One tyrosine stands out on this target: it sits on a helix, with the nanobody's CDR1 and CDR3 loops gathered around it. The target is an integrase SAM-like N-terminal domain-containing protein from an unclassified Mycoplasma.

Here is the target sequence: MLYSKYLDYWMREYFEINYKYSTAKRYKESFGNIKRELGNYKLSAITSFCLNQALLRLYQTSTTKEALRNYQKVIKSSLRDATYYFGFIKYNPAADLQIPRALLFELKKTM

And here is the starting nanobody: QVQLQESGGGLVQAGGSLRLSCAASGTILSNYHSGWYRQAPGKERELVASISRRGYTYYADSVKGRFTISRDNAKNTVYLQMNSLKPEDTAVYYCAVVSRPLGPSVEYKRYWGQGTQVTVSS

Co-folded model of the target and the binder:
Amino acid sequence: MLYSKYLDYWMREYFEINYKYSTAKRYKESFGNIKRELGNYKLSAITSFCLNQALLRLYQTSTTKEALRNYQKVIKSSLRDATYYFGFIKYNPAADLQIPRALLFELKKTM
Amino acid sequence: QVQLQESGGGLVQAGGSLRLSCAASGTILSNYHSGWYRQAPGKERELVASISRRGYTYYADSVKGRFTISRDNAKNTVYLQMNSLKPEDTAVYYCAVVSRPLGPSVEYKRYWGQGTQVTVSS
Repeated sequence: MLYSKYLDYWMREYFEINYKYSTAKRYKESFGNIKRELGNYKLSAITSFCLNQALLRLYQTSTTKEALRNYQKVIKSSLRDATYYFGFIKYNPAADLQIPRALLFELKKTM
Repeated sequence: QVQLQESGGGLVQAGGSLRLSCAASGTILSNYHSGWYRQAPGKERELVASISRRGYTYYADSVKGRFTISRDNAKNTVYLQMNSLKPEDTAVYYCAVVSRPLGPSVEYKRYWGQGTQVTVSS
């Protein structure tokens, strides 16, 4: 299963579990950029290295700490659920995924 | 207390069919994400098929087109219809259900049945 296809499936399941439409909408707004960077990977092929490289590329296009944090939240939550809720993968490649603190200092908050 | 009871396993010739049942007690099955898993000797347990609370289905590539998962809410039961069985389908089949509570604490609650043996002879 491609990660892009999994994200669409996950949003259906996330929405069904979470009744707050504003939260689901914010997550969905991140999907375009996340799919650009990671969407063509199979779930089973995603590694911690791939995720760190994808966050770096997302940082290069981000204008706020908020945007970058949202990308990290979506990636981390979706892969945690793929592992422990859906069982599509055996190990969570995002378990230790963090935004390096140096990158957070370089970003400006968008008003 | 959530309890799951599988039935319908057995010995079948290649090309044959079986229907597995997973009856739940102590809960309402439609409140859970439900799945069938299998474990062959010397292999890890793998997801075969799942059905969401809203009825969306997923199938492993190895069974797609041959197996069908379904749920009967009135009987509180999840089924796996297995057609065109192959010797490679030989395994213990487990029913599982999982819930994911909302909020910052992501505490997955997963329950397993005891398993039912499926043996496909060539």

Numbering each chain sequentially, without an antibody scheme, makes that tyrosine the target's Tyr85. The binder's CDR2 meets a different helical stretch, carrying the target's Arg12, Glu13 and Glu16. All structures and outcomes here are computed, so experiments might tell another story. We compare each mutant with the baseline, the best binder so far.

## Tyr56Phe

We begin in CDR2, removing the hydroxyl from Tyr56, which rests against the target's Arg12. The mutation is predicted to be neutral, and the baseline stays. Phenylalanine still meets that arginine and also touches the target's Glu13, so the hydroxyl seems to contribute little.

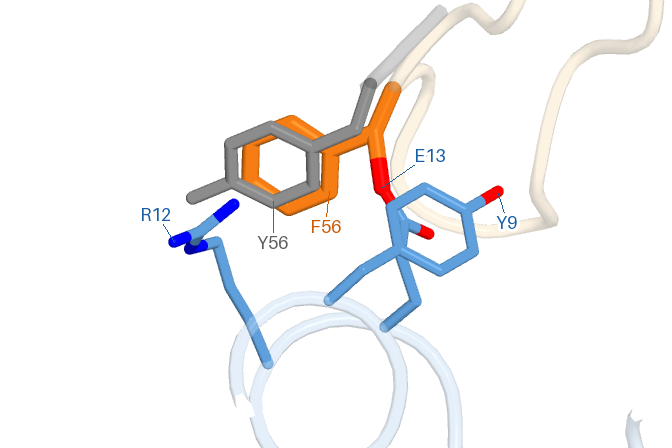
Tyr56Phe, with the old side chain gray, the new one orange, and target Tyr9, Arg12 and Glu13 blue. The close-ups each come from a single predicted structure, whose polar contacts are dashed; the text goes by what most predictions agree on, which may be fewer bonds.

## Tyr56Ser

Now the same tyrosine becomes serine, taking the whole ring away from the target's Arg12. This mutant scores above the baseline and replaces it. Ser56 hydrogen-bonds to the target's Glu13, and the binder's Arg54 gains a hydrogen bond to the target backbone at Arg12. A small polar residue probably lets the loop settle closer to the helix.

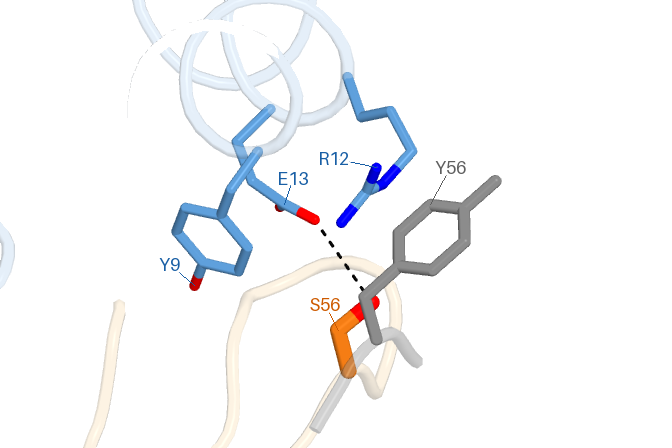
Tyr56Ser beside target Tyr9, Arg12 and Glu13.

## Arg53Tyr+Tyr108Phe

In CDR2, Arg53 touches the target's Glu16. In CDR3, Tyr108 lies against the target's Arg80, Tyr84 and Tyr85, with hydrogen bonds to Arg80 and Asp81. Changing both is predicted to be strongly deleterious, and we keep neither. No reliable binding arrangement emerges, so contacts cannot tell us which mutation is responsible.

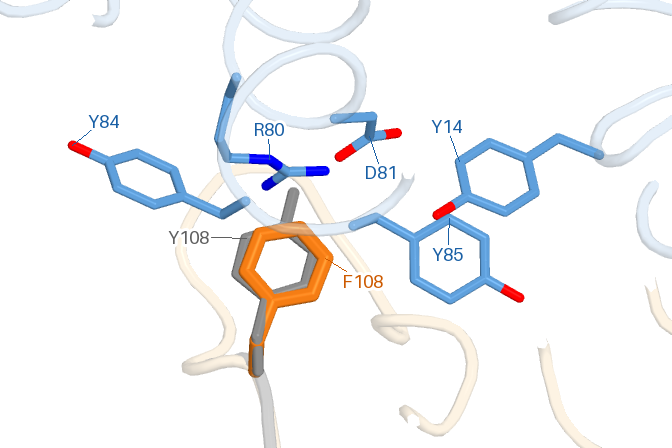
Tyr108Phe among target Tyr14, Arg80, Asp81, Tyr84 and Tyr85.

## Val98Thr

Val98 in CDR3 sits against the target's Tyr85, and threonine offers a similar shape with a hydroxyl. It scores below the baseline and is dropped. The tyrosine contact survives, though the binder's Val106 leaves the target's Arg80. A polar group may be less comfortable than a methyl against the ring.

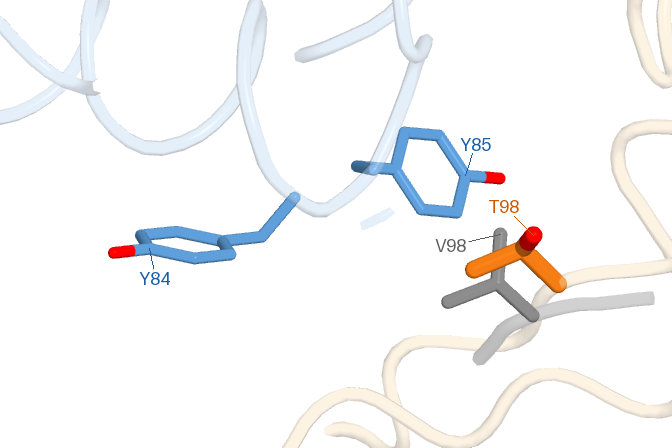
Val98Thr next to target Tyr84 and Tyr85.

## Ser52Ala+Ser105Arg

Ser52 in CDR2 hydrogen-bonds to the target's Glu13, while Ser105 in CDR3 has no lasting partner. Replacing them is predicted to be beneficial, and both mutations join the baseline. Ala52 packs against that glutamate, and the binder's Arg53 now bonds to it through the backbone and reaches the target's Ile17. Arg105 makes no stable contact. A snugger CDR2 is a plausible explanation, but neither mutation is tested alone.

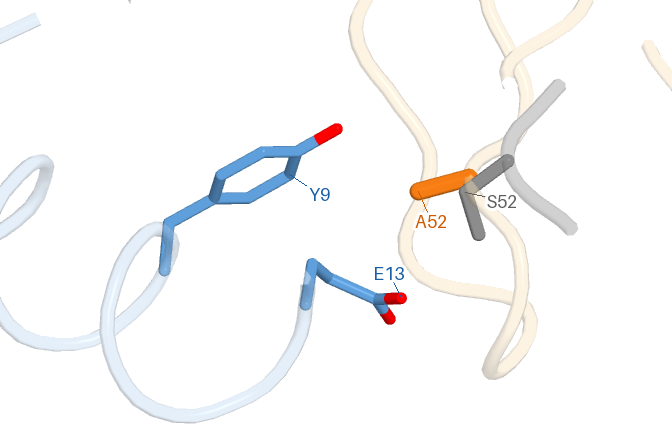
Ser52Ala with target Tyr9 and Glu13.

## Arg100Leu+Tyr108Val

Arg100 in CDR3 forms a salt bridge with the target's Asp81, hydrogen-bonds to its Tyr14 and touches its Tyr85. The binder's Tyr108 bonds to the same aspartate and lies on target Arg80, Tyr84 and Tyr85. With both made aliphatic, the mutant scores level with the baseline, which stays. Leu100 contacts target Tyr14, Asn18 and Tyr85, and Val108 retains Tyr84 and Tyr85. Nonpolar packing may make up for the lost polar bonds.

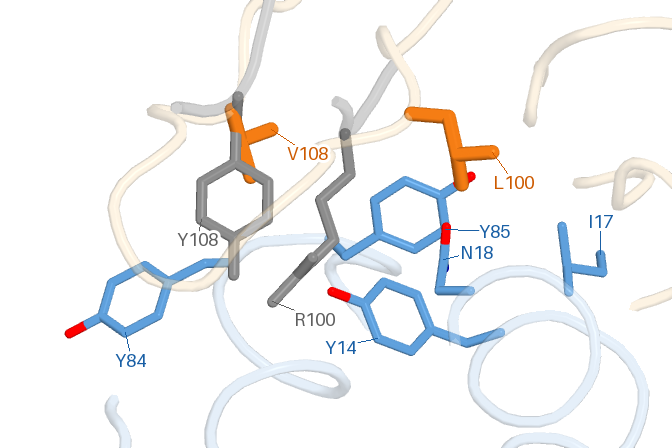
Arg100Leu+Tyr108Val, with the old binder overlaid on the new pose, near target Tyr14, Ile17, Asn18, Tyr84 and Tyr85.

## Arg110His

Further along CDR3, Arg110 hydrogen-bonds to the backbone of the target's Tyr84. Histidine is predicted to be neutral here and is not adopted. It makes the same bond, suggesting that arginine's length and charge are dispensable.

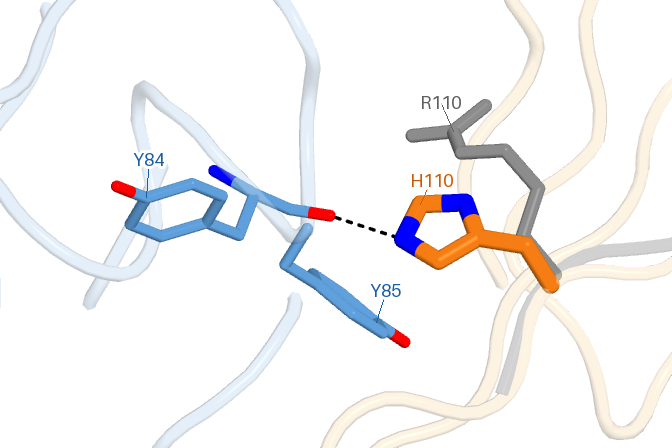
Arg110His alongside target Tyr84 and Tyr85.

## Arg54Tyr+Tyr108Phe

Arg54 in CDR2 stretches across the target's Arg12, Glu13 and Ile17 and forms a salt bridge with its Glu16. The binder's Tyr108 still bonds to the target's Asp81. The double mutant scores below the baseline and is set aside. Tyr54 keeps its main-chain hydrogen bonds but cannot form the salt bridge, and Phe108 touches only the target's Tyr85. Either loss could contribute.

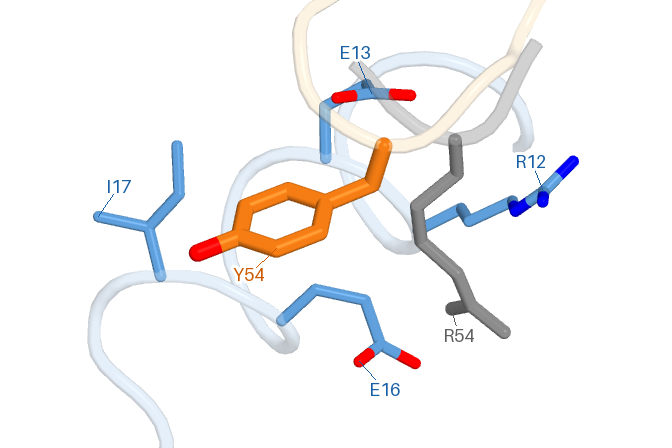
Arg54Tyr with target Arg12, Glu13, Glu16 and Ile17.

## Ser50Tyr

Ser50 in CDR2 only grazes the target's Tyr9 and Phe88. A tyrosine here scores far below the baseline and is discarded. The complex is too uncertain to interpret, though there may simply be no room for a ring.

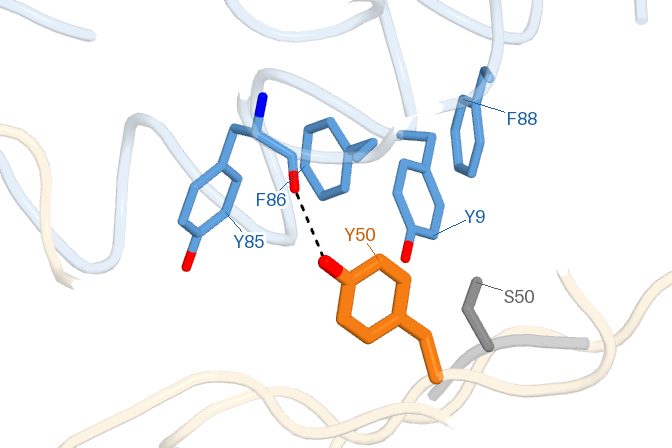
Ser50Tyr among target Tyr9, Tyr85, Phe86 and Phe88.

## Ser56Phe

The binder's Ser56 now nestles against the target's Tyr9 and Glu13, hydrogen-bonding to Arg12 and Glu13. Putting a ring back is predicted to be strongly deleterious, so serine stays. Phe56 touches only the target's Arg12, and the binder's Ala52 and Arg53 lose their hold on the helix. Phenylalanine is harmless as a replacement for tyrosine, but as a replacement for serine it seems to undo the loop's close fit.

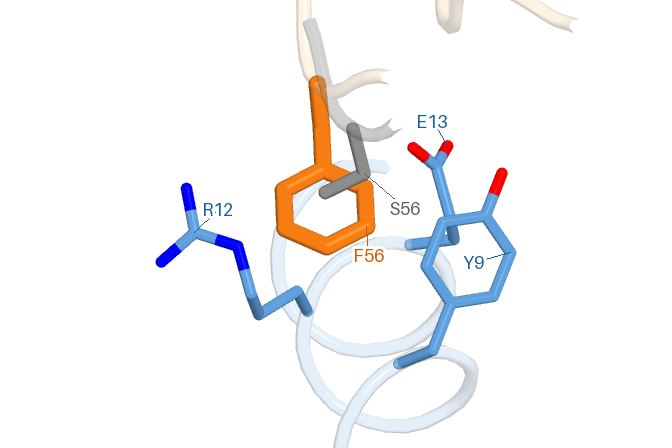
Ser56Phe beside target Tyr9, Arg12 and Glu13.

## Arg53Leu

The binder's Arg53 leans on the target's Ile17 while its backbone bonds to the target's Glu13. Leucine is predicted to be beneficial, giving us a new baseline. Both contacts persist, and the binder's Gly55 and Ser56 gain backbone hydrogen bonds to target Glu13 and Tyr9, respectively. A compact hydrophobic side chain probably suits the isoleucine and helps seat the loop.

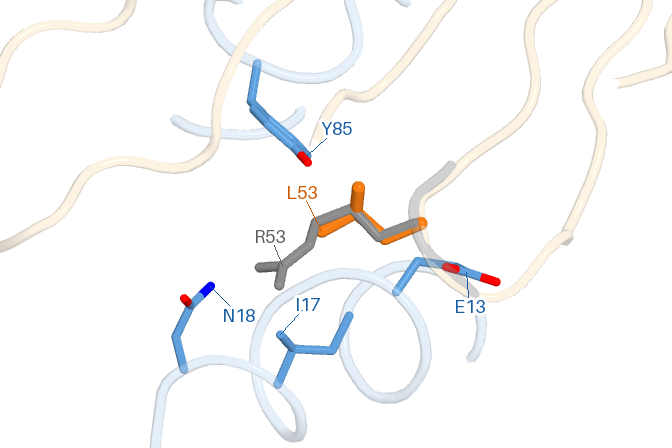
Arg53Leu near target Glu13, Ile17, Asn18 and Tyr85.

## Arg54Asp+Tyr108Asp

Aspartate now replaces both Arg54, which pairs with the target's Glu16, and Tyr108, which contacts the target's Tyr14, Asp81, Tyr84 and Tyr85. This mutant scores far below the baseline, and we leave it behind. It has no dependable modelled placement. Repulsion is a reasonable guess, since each new carboxylate replaces the partner of an acidic residue.

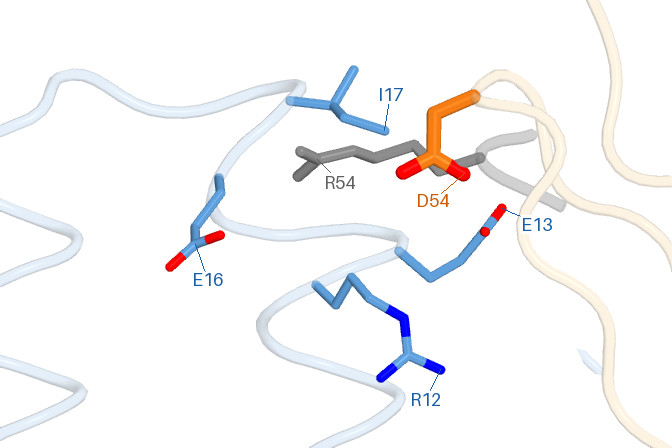
Arg54Asp with target Arg12, Glu13, Glu16 and Ile17.

## Tyr58Asn+Val98Asp

Tyr58 in CDR2 covers the target's Met1 and Phe88, and Val98 in CDR3 meets the target's Tyr85. Together, these polar replacements are predicted to be strongly deleterious and are rejected. The nanobody cannot be placed with confidence. Lost hydrophobic packing is a likely cause, at either position or both.

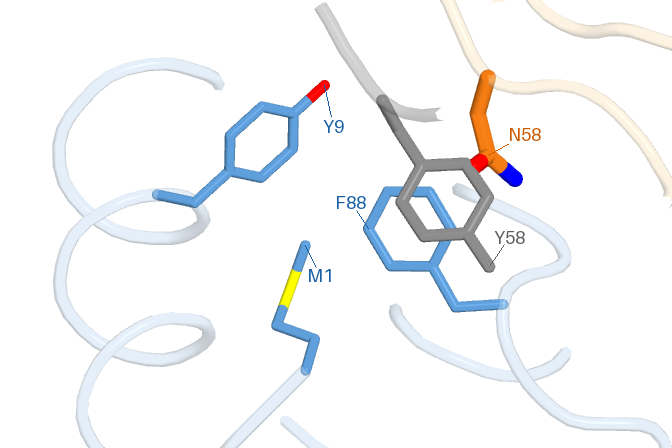
Tyr58Asn next to target Met1, Tyr9 and Phe88.

## Gly55Val+Ser56Arg

The binder's Gly55 bonds through its backbone to the target's Glu13, and neighbouring Ser56 bonds to target Tyr9, Arg12 and Glu13. With both enlarged, the mutant scores far below the baseline, which stands. Val55 has no persistent contact. Arg56 gains a salt bridge to the target's Glu13 but sits near its positively charged Arg12, while the binder's Ala52 and Leu53 lose contacts. The new salt bridge apparently cannot repay the disruption to the loop.

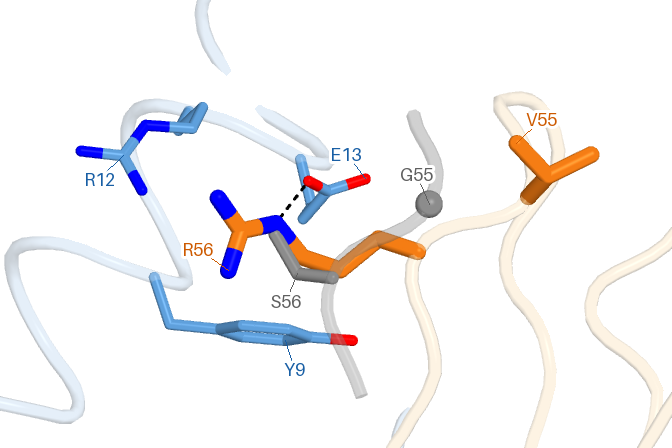
Gly55Val+Ser56Arg beside target Tyr9, Arg12 and Glu13.

## Tyr108Val

Here the binder's Tyr108 changes alone. It hydrogen-bonds to target Tyr14 and Asp81 and packs against Tyr14, Tyr84 and Tyr85. Valine is predicted to be neutral, leaving the baseline unchanged. Only the contacts with target Tyr84 and Tyr85 remain, which suggests that nonpolar packing is enough here.

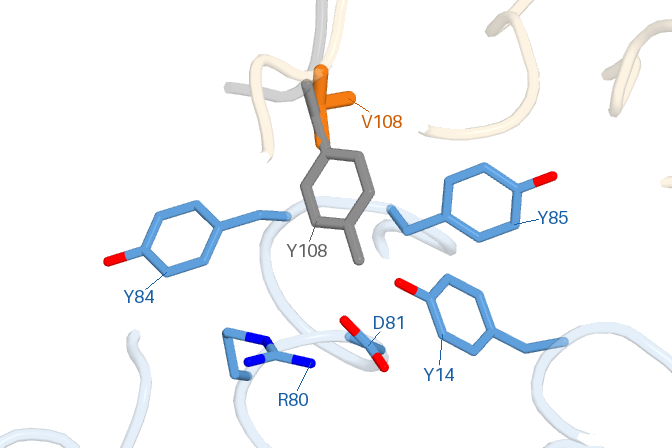
Tyr108Val among target Tyr14, Arg80, Asp81, Tyr84 and Tyr85.

## Val98Thr+Val106Pro

Threonine again replaces Val98 against the target's Tyr85, while proline replaces Val106, a CDR3 residue currently without a stable partner. The pair scores about level with the baseline and is not carried forward. Thr98 keeps its contact, and the binder's Pro106 and Tyr108 both reach the target's Arg80. Those gains might offset a cost from threonine, although the baseline has also changed since we tried it alone.

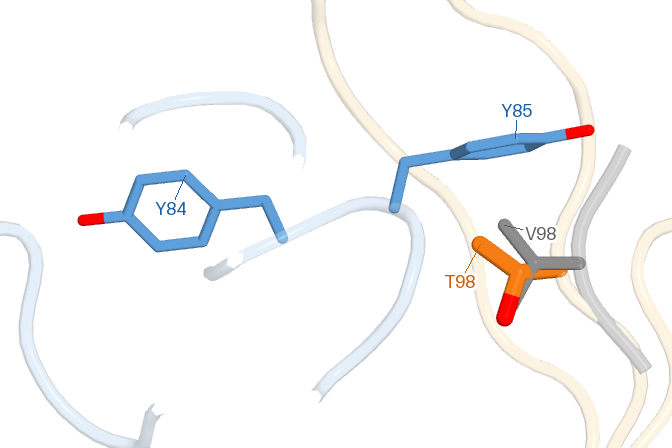
Val98Thr with target Tyr84 and Tyr85.

## Leu53Tyr

Leu53 in CDR2 packs against the target's Ile17, with a backbone bond to the target's Glu13. Tyrosine is predicted to be strongly deleterious, so leucine stays. Both contacts remain, and the binder's Ser56 loses its backbone bond to the target's Tyr9. The ring may strain the loop, but the contacts hardly explain so large a drop.

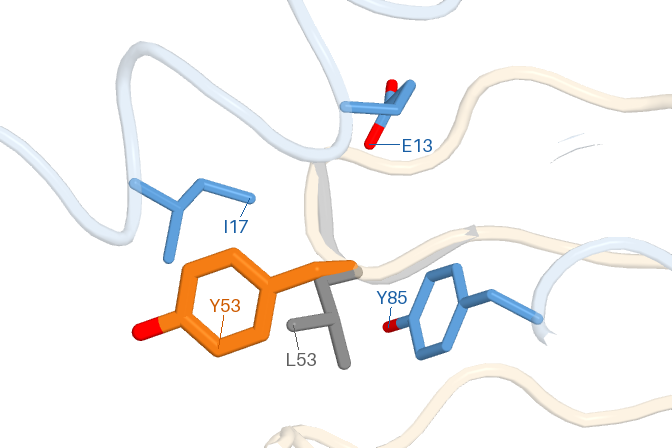
Leu53Tyr near target Glu13, Ile17 and Tyr85.

## What the target asks for

The best design overall is Ser52Ala+Arg53Leu+Tyr56Ser+Ser105Arg. It scores far above the starting nanobody, and its interface is predicted with moderate confidence.

Here is its sequence: QVQLQESGGGLVQAGGSLRLSCAASGTILSNYHSGWYRQAPGKERELVASIALRGSTYYADSVKGRFTISRDNAKNTVYLQMNSLKPEDTAVYYCAVVSRPLGPRVEYKRYWGQGTQVTVSS

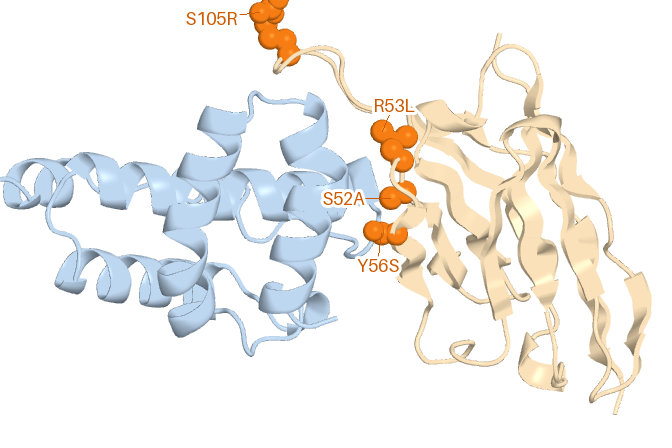
The final complex, with the target pale blue, the binder pale orange, and side chains that differ from the start as orange spheres.

The predictions favor a CDR2 that fits closely around the target's Glu13, with backbone hydrogen bonds from binder positions 53 to 56. They prefer a small polar serine at 56 and a hydrophobic leucine at 53, against the target's Ile17. Alanine at 52, glycine at 55 and an arginine at 54 to pair with the target's Glu16 fit this picture, though their evidence comes from double mutants. The binder's Arg105 has no evident role at the interface.

Elsewhere, the predictions appear to favor hydrophobic cover for the target's rings: binder Val98 on target Tyr85, binder Tyr58 on target Phe88, and tyrosine or valine at 108 on target Tyr84 and Tyr85. Binder position 110 accepts arginine or histidine as a hydrogen-bond donor.

They argue against aromatic rings at binder positions 50, 53 and 56. Less certainly, because these changes come in pairs, they also disfavor enlarging 55 and 56 together, giving up the arginine at 54 or the ring at 58, and placing acidic side chains at 54, 98 or 108.